A glutamate, lying in a helix with a histidine and a cysteine nearby, distinguished the site examined on cytidine deaminase from Halococcus. All structures were generated by modelling, and their evaluation yielded predicted, rather than measured, effects on binding.

Target sequence: MDDEDLLAAAREATANAHVPYSEYRVGAALEAADGTVFTGCNIENANYSNSLHAEEVALSEAVKTGHREFTGIAVTSSERDGVLPCGMCRQTLSEFCEDDFRVVCDEAEGVVEYELGDLLPDAISADTLGK

Starting antibody Fv: VH: QVQLVQSGAEVKKPGSSVKVSCKASGYDFDYFLINWVRQAPGQGLEWIGQILAKNGITNYNAKFQGRVTITVDKSTTTAYMELSSLRSEDTAVYFCAGFDLPEQIHYFAYWGQGTTVTVSS VL: DIQMTQSPSSLSASVGDRVTITCKASQDIDYNLAWYQQKPGKAPKFLIYYASLLDWGVPDRFSGSGSGTDFTLTISSLQPEDFATYFCQQNYDTPYTFGQGTKLEIK

The predicted pose of the binder on its target:
């Protein structure tokens, strides 16, 4: 799936967000190695810090259905451009994804692609914890 | 760049009220989650409460419920914390702190410089 | 309320030393822990979030670890600017609570 189609899936996912407190909607689209796309949206509660992030919702669906290998994710908001996974979500993605896993977002100048390794160069890993 | 600038020091008598301001700049004020935290002399930090600027939804530490009111003025991008029925143990530095919700780092990434409130007879 | 207990309360060390500060939560808070640095007369400075992730611009001599109830801040080689008070903070549940602080002094 190309970056524009993946991003379009992420945008469509924002419609189902549960955000009664902030009204800040986020959507994510995660592509598995077999081409299957899993979507997620944020699920907010009154304690903002315990809200579920769109990226984690998408990953949870993928893992629940037996997928473990992924090629890219798109993240977007109905409210802003330039939305990237937060540090926590980047760390969670690194449990399943290589440094060259693509991260797609909207920017003012168009669709932009990053590599996960460039966004999280000092991530805690199994190697760090196992030492 | 997010900046939080607070009002100046206050000296108050017991039983009175104080209202501290926190002017925010450098971001979309609607999505800033503004918290108030205090630090008594030589002591640790104590969370008072928070407000979301977009809609004014507040959450207070129960210790302060009934004495604290947190508000925002969107036109000036300023948050306020008012503490009533002041006692000597309310003497502290009061900080505003918070983060921009879209950044999804739900910790106090940005801090005001602090406002010293002294309660004495 | 979730109680956060730091140790030690104070610590004397020399430039170049490795120091370790611990923080214990009264209940499981998963990874919902931050570390802050505070110098006298200044506001706290955000260092680490989600137990181990460095804020932008924080030197890599700072590291955090732990989960659940036991957390550690490590400074691998102390610099003169690192002498300060350090606080942990949980954001797992309201009221958000802080450790009592660890004062790191120059020997």

Numbering ran sequentially along each chain, not by an antibody scheme. Antibody residues are prefixed VH or VL, and unprefixed residues belong to the target. Each variant was made from, and compared with, the parent sequence, meaning the best design up to that point.

Computed against the starting sequence, VH Leu33Glu was negative for binding. It replaced a hydrophobic side chain in CDR-H1 with a carboxylate, which is costly to bury. Neither antibody could be placed reliably on the target, however, so no contacts explained the loss.

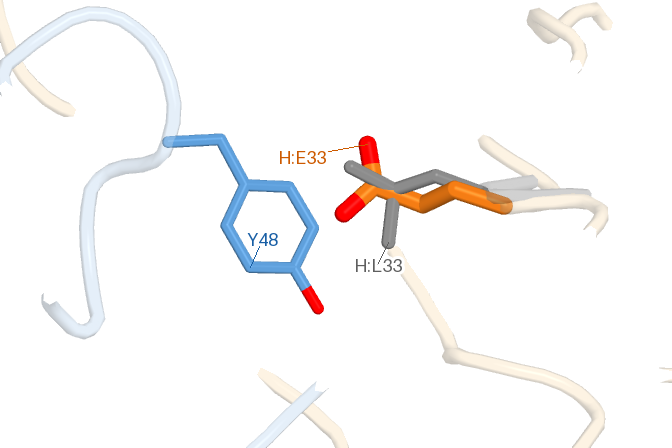
VH Leu33Glu is shown with target Tyr48, with the old side chain in gray, the new one in orange and the target in blue. In every panel, a dashed line is a polar contact in that particular model; the text follows the consensus of the predictions, so the two can differ.

The sequence containing VL Leu53Phe/Tyr96Trp was predicted to bind the target more loosely. Both edits added bulk, in CDR-L2 and CDR-L3 respectively, but the binding mode remained uncertain and neither could be singled out.

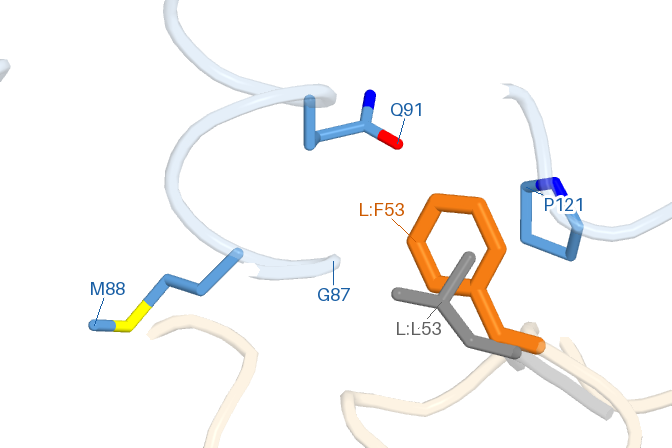
VL Leu53Phe is shown with target Gly87, Met88, Gln91 and Pro121.

For VH Gln104Glu, the predicted outcome was essentially no change in affinity. The model did settle into a defined orientation, in which this CDR-H3 glutamate hydrogen-bonded to His53 and lay against His53 and Cys86. It also sat close to Glu55, and repulsion between the two acids may have offset those contacts. The edit was not kept.

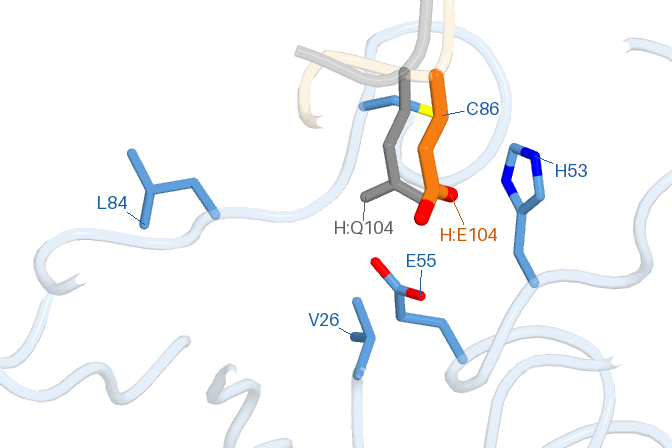
VH Gln104Glu is shown with target His53, Glu55 and Cys86.

Relative to the parent sequence, VH Asp28Ser/Lys54Arg was computed to be flat for binding. The pair removed a negative charge from CDR-H1 and exchanged one basic residue for another in CDR-H2. No dependable interface was available to interpret, and the parent sequence stood.

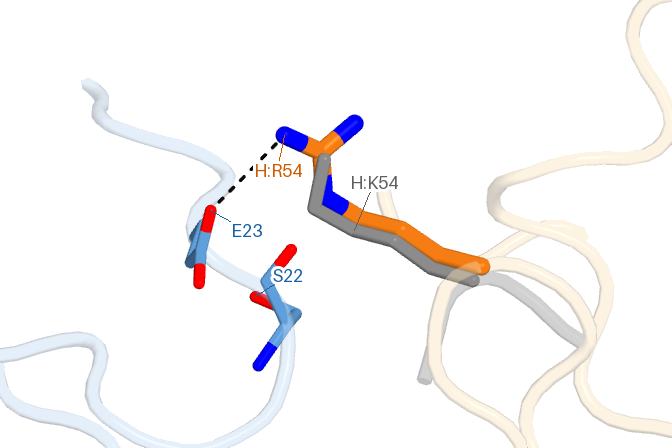
VH Lys54Arg is shown with target Ser22 and Glu23.

The sequence containing VH Glu103Ala/VL Tyr49Gln was expected to bind less tightly. It lacked an acid in CDR-H3 and an aromatic ring in the VL framework. With the complex unresolved both before and after, the cause was unclear.

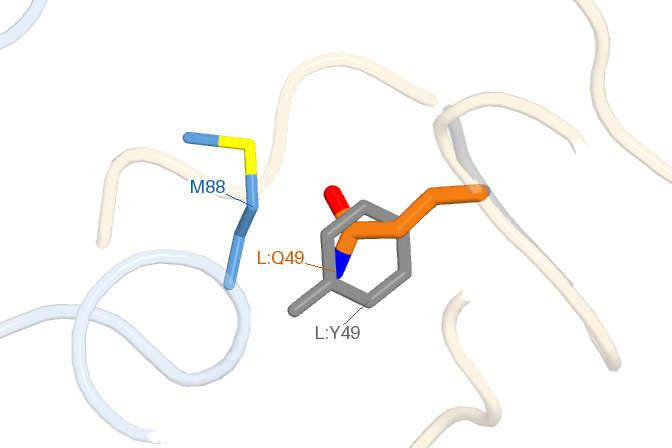
VL Tyr49Gln is shown with target Met88, with the old antibody superimposed on the new pose.

For VH Gln104Arg/His106Tyr, the prediction was a gain of affinity. Unlike the starting antibody, this variant docked in a well-defined way. In CDR-H3, VH Arg104 rested against His53, formed a salt bridge with Glu55 and hydrogen-bonded to the Leu84 backbone, while VH Tyr106 lay against Tyr48 and Ser49. Arginine offered a complementary charge where glutamate had offered a like one, which plausibly helped, although the two edits were not separated. This variant became the parent sequence.

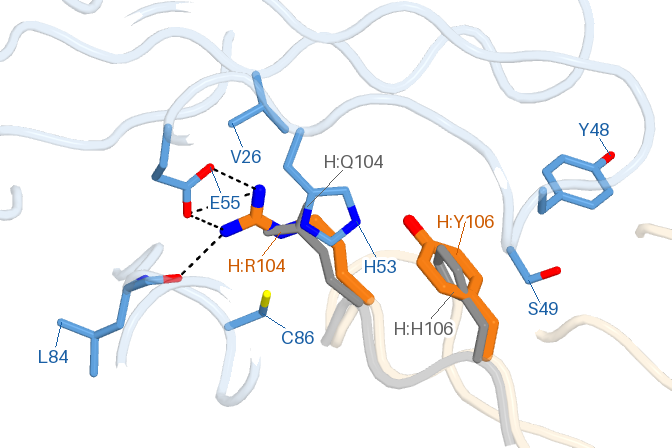
VH Gln104Arg/His106Tyr is shown with target Tyr48, Ser49, His53, Glu55 and Leu84.

Computed against the new parent sequence, VH Leu33Ile was positive for binding. Both isomers packed against Tyr48, and elsewhere VL Leu53 lost its packing with Gln91, as did VL Tyr92 with Asn50, so the contacts did not account for the gain. The β-branched isoleucine may have fitted the ring better, and a preference for a nonpolar partner would also agree with the earlier glutamate result. The edit was carried forward.

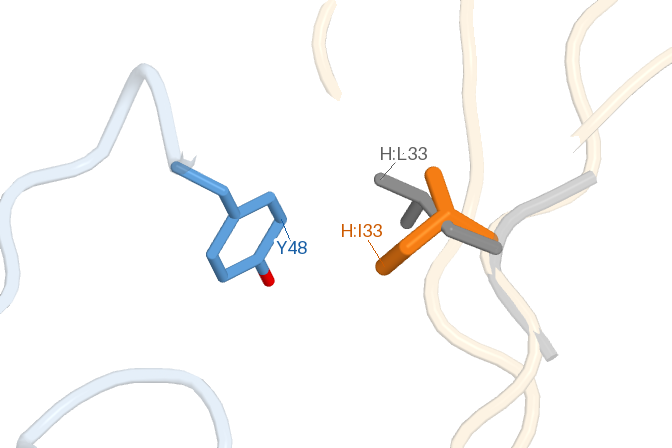
VH Leu33Ile is shown with target Tyr48.

The sequence containing VH Tyr106Thr/VL Tyr92Asn was modelled as binding more loosely. VH Thr106 still met Tyr48 and Ser49 but lacked the tyrosine's hydrogen bond to His53. In CDR-L3, VL Asn92 preserved the hydrogen bonds to Asn47 and Asn50, which were made through its backbone. The shorter reach of threonine was therefore the likelier cause, though it was not tested alone.

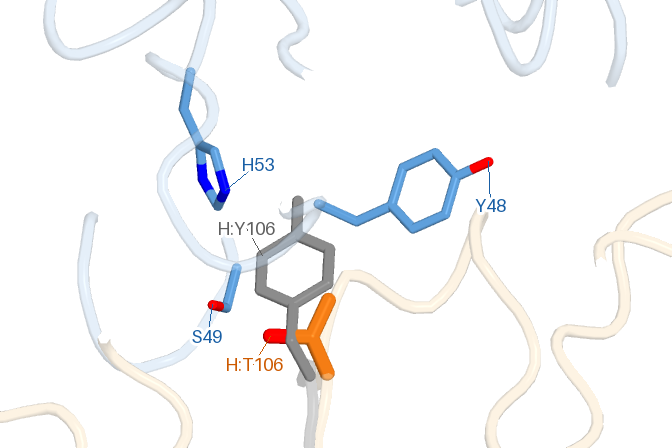
VH Tyr106Thr is shown with target Tyr48, Ser49 and His53.

For VH Leu52Pro, the predicted outcome was a loss of affinity. The CDR-H2 leucine had packed against Ser22, whereas proline only grazed Tyr21 and Tyr48. VH Ile57 parted from Tyr21, and the hydrogen bonds from VH Tyr106 to His53 and from VL Tyr96 to Asn47 disappeared. New contacts of VH Phe99 with Tyr48, VH Leu101 with Tyr24 and VH Arg104 with His53 evidently did not compensate. Proline's constrained backbone may have altered the loop and shifted the wider interface.

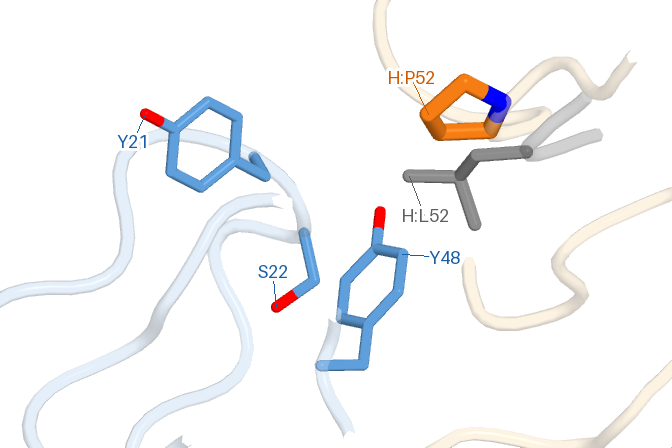
VH Leu52Pro is shown with target Tyr21, Ser22 and Tyr48.

Compared with the parent sequence, VH Tyr31His/Arg104Ile was computed to be strongly negative for binding. In the parent, VH Tyr31 of CDR-H1 had lain against Tyr24 and Glu79, and VH Arg104 had engaged His53, Glu55, Cys86 and the Leu84 backbone. The variant could no longer be positioned with confidence. An isoleucine side chain forms neither salt bridges nor hydrogen bonds, which probably mattered, although the smaller ring of VH His31 may have contributed.

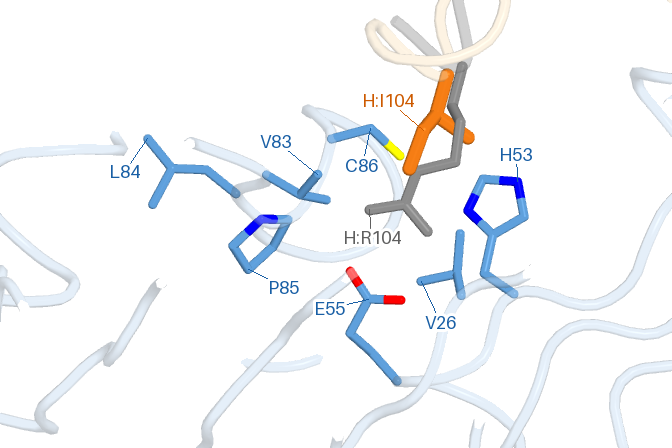
VH Arg104Ile is shown with target His53, Glu55, Leu84 and Cys86.

The sequence containing VH Asn55Lys/VL Thr94Tyr was predicted to bind more tightly. In CDR-H2, VH Asn55 had hydrogen-bonded to the Tyr21 backbone. Lysine instead bonded to the Pro20 backbone, ran along Tyr21 and Glu23, and formed a salt bridge with Glu23. In CDR-L3, VL Thr94 had scarcely reached Asn47, whereas tyrosine packed against it and hydrogen-bonded to the Ala46 backbone. Elsewhere, VL Leu53 regained Gln91 and VH Asp28 lost a salt bridge to Arg80. Either longer side chain could have supplied the benefit, and both entered the parent sequence.

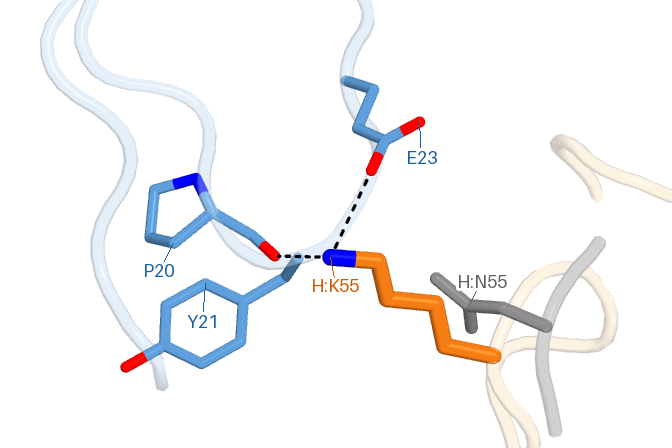
VH Asn55Lys is shown with target Pro20, Tyr21 and Glu23.

For VH Leu52Val/Arg104Gln, a large loss of affinity was predicted. VH Leu52 had covered Tyr21 and Ser22, and VH Arg104 had paired with Glu55, but the variant had no reliable binding mode. Glutamine can donate hydrogen bonds yet is neutral and shorter than arginine, so the result again suggested a role for the salt bridge. A contribution from the smaller valine could not be excluded.

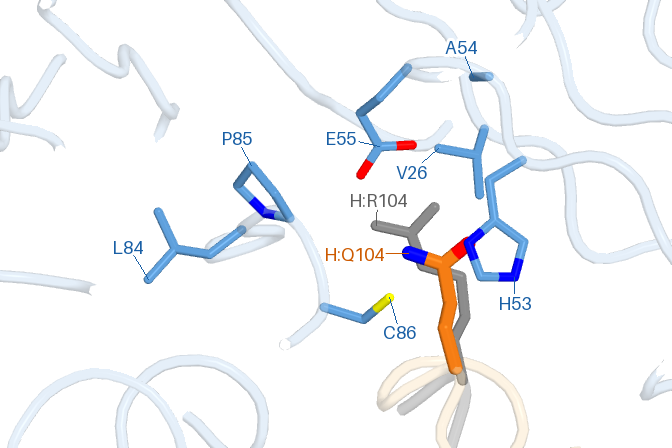
VH Arg104Gln is shown with target His53, Glu55, Leu84 and Cys86.

Computed against the parent sequence, VH Asp100Tyr/Leu101Ile was positive for binding. In CDR-H3, VH Asp100 had formed a salt bridge with Arg80, whereas tyrosine made no persistent target contact. VH Ile101 retained the leucine's packing with Tyr48 and extended it to Ser22 and Tyr24. VH Tyr31 gained a hydrogen bond to Glu79, and VH Phe99 met Tyr48, while packing lapsed between VH Leu52 and Ser22, VH Pro102 and Arg80, and VH Tyr106 and His53. A closer fit to the target's tyrosines may have outweighed these losses, though neither edit was isolated. Both were retained.

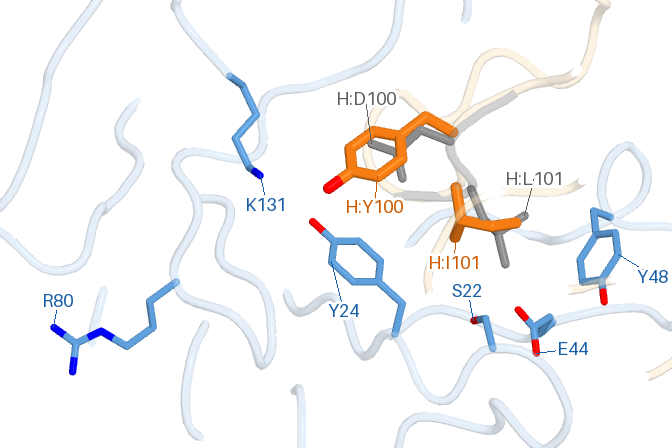
VH Asp100Tyr/Leu101Ile is shown with target Ser22, Tyr24, Tyr48 and Arg80.

The sequence containing VH Tyr27Asp was expected to bind more loosely. This CDR-H1 tyrosine had no lasting contact with the target, and aspartate merely brushed Gly130. Nearby, however, VH Tyr31 lost both its packing and its hydrogen bond with Glu79, suggesting that VH Tyr27 had helped hold the loop in place.

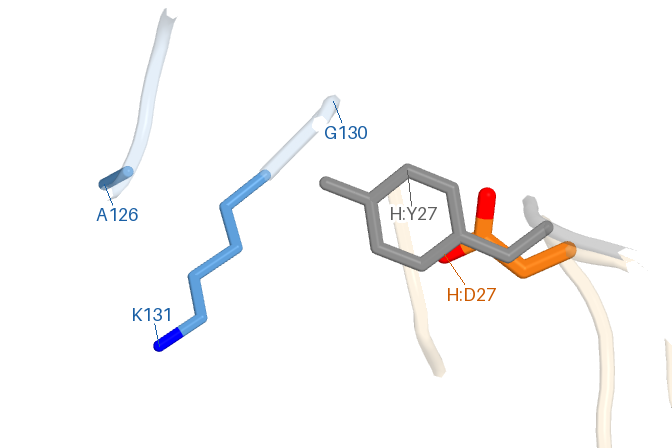
VH Tyr27Asp is shown with target Ala126, Gly130 and Lys131.

The best design overall carried VH Leu33Ile/Asn55Lys/Asp100Tyr/Leu101Ile/Gln104Arg/His106Tyr and VL Thr94Tyr. It was predicted to bind far better than the starting antibody, through a confidently modelled interface.

Final sequence: VH: QVQLVQSGAEVKKPGSSVKVSCKASGYDFDYFIINWVRQAPGQGLEWIGQILAKKGITNYNAKFQGRVTITVDKSTTTAYMELSSLRSEDTAVYFCAGFYIPERIYYFAYWGQGTTVTVSS VL: DIQMTQSPSSLSASVGDRVTITCKASQDIDYNLAWYQQKPGKAPKFLIYYASLLDWGVPDRFSGSGSGTDFTLTISSLQPEDFATYFCQQNYDYPYTFGQGTKLEIK

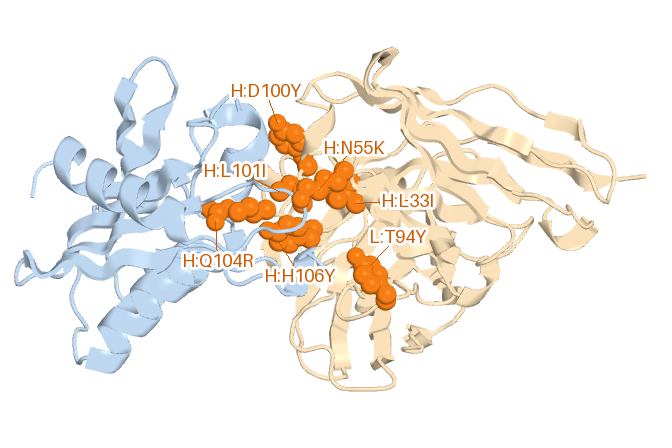
The final complex is shown with the target in pale blue, the antibody in pale orange and the side chains that differ from the start as orange spheres.

Taken together, the predictions favored long, basic side chains opposite the target's acids: VH Arg104 reaching past His53 to Glu55, and VH Lys54 and VH Lys55 at Glu23. They favored hydrophobic packing against the target's tyrosines, with VH Ile33, VH Phe99 and VH Ile101 at Tyr48, VH Ile101 and VH Pro102 at Tyr24, and VH Leu52 and VH Ile57 at Tyr21. Rings that both packed and hydrogen-bonded also suited the site, namely VH Tyr31 at Glu79, VH Tyr106 between Tyr48 and His53, and VL Tyr94 and VL Tyr96 around Asn47. The CDR-L3 backbone added hydrogen bonds to Asn47, Ser49 and Asn50, while VL Tyr50, VL Leu53 and VL Trp56 covered the surface around Met88 and Ile124. The predictions disfavored an acid at VH position 27 or 33 and proline at VH position 52. On the evidence of paired edits, they also disfavored a neutral replacement for VH Arg104 or a short one for VH Tyr106.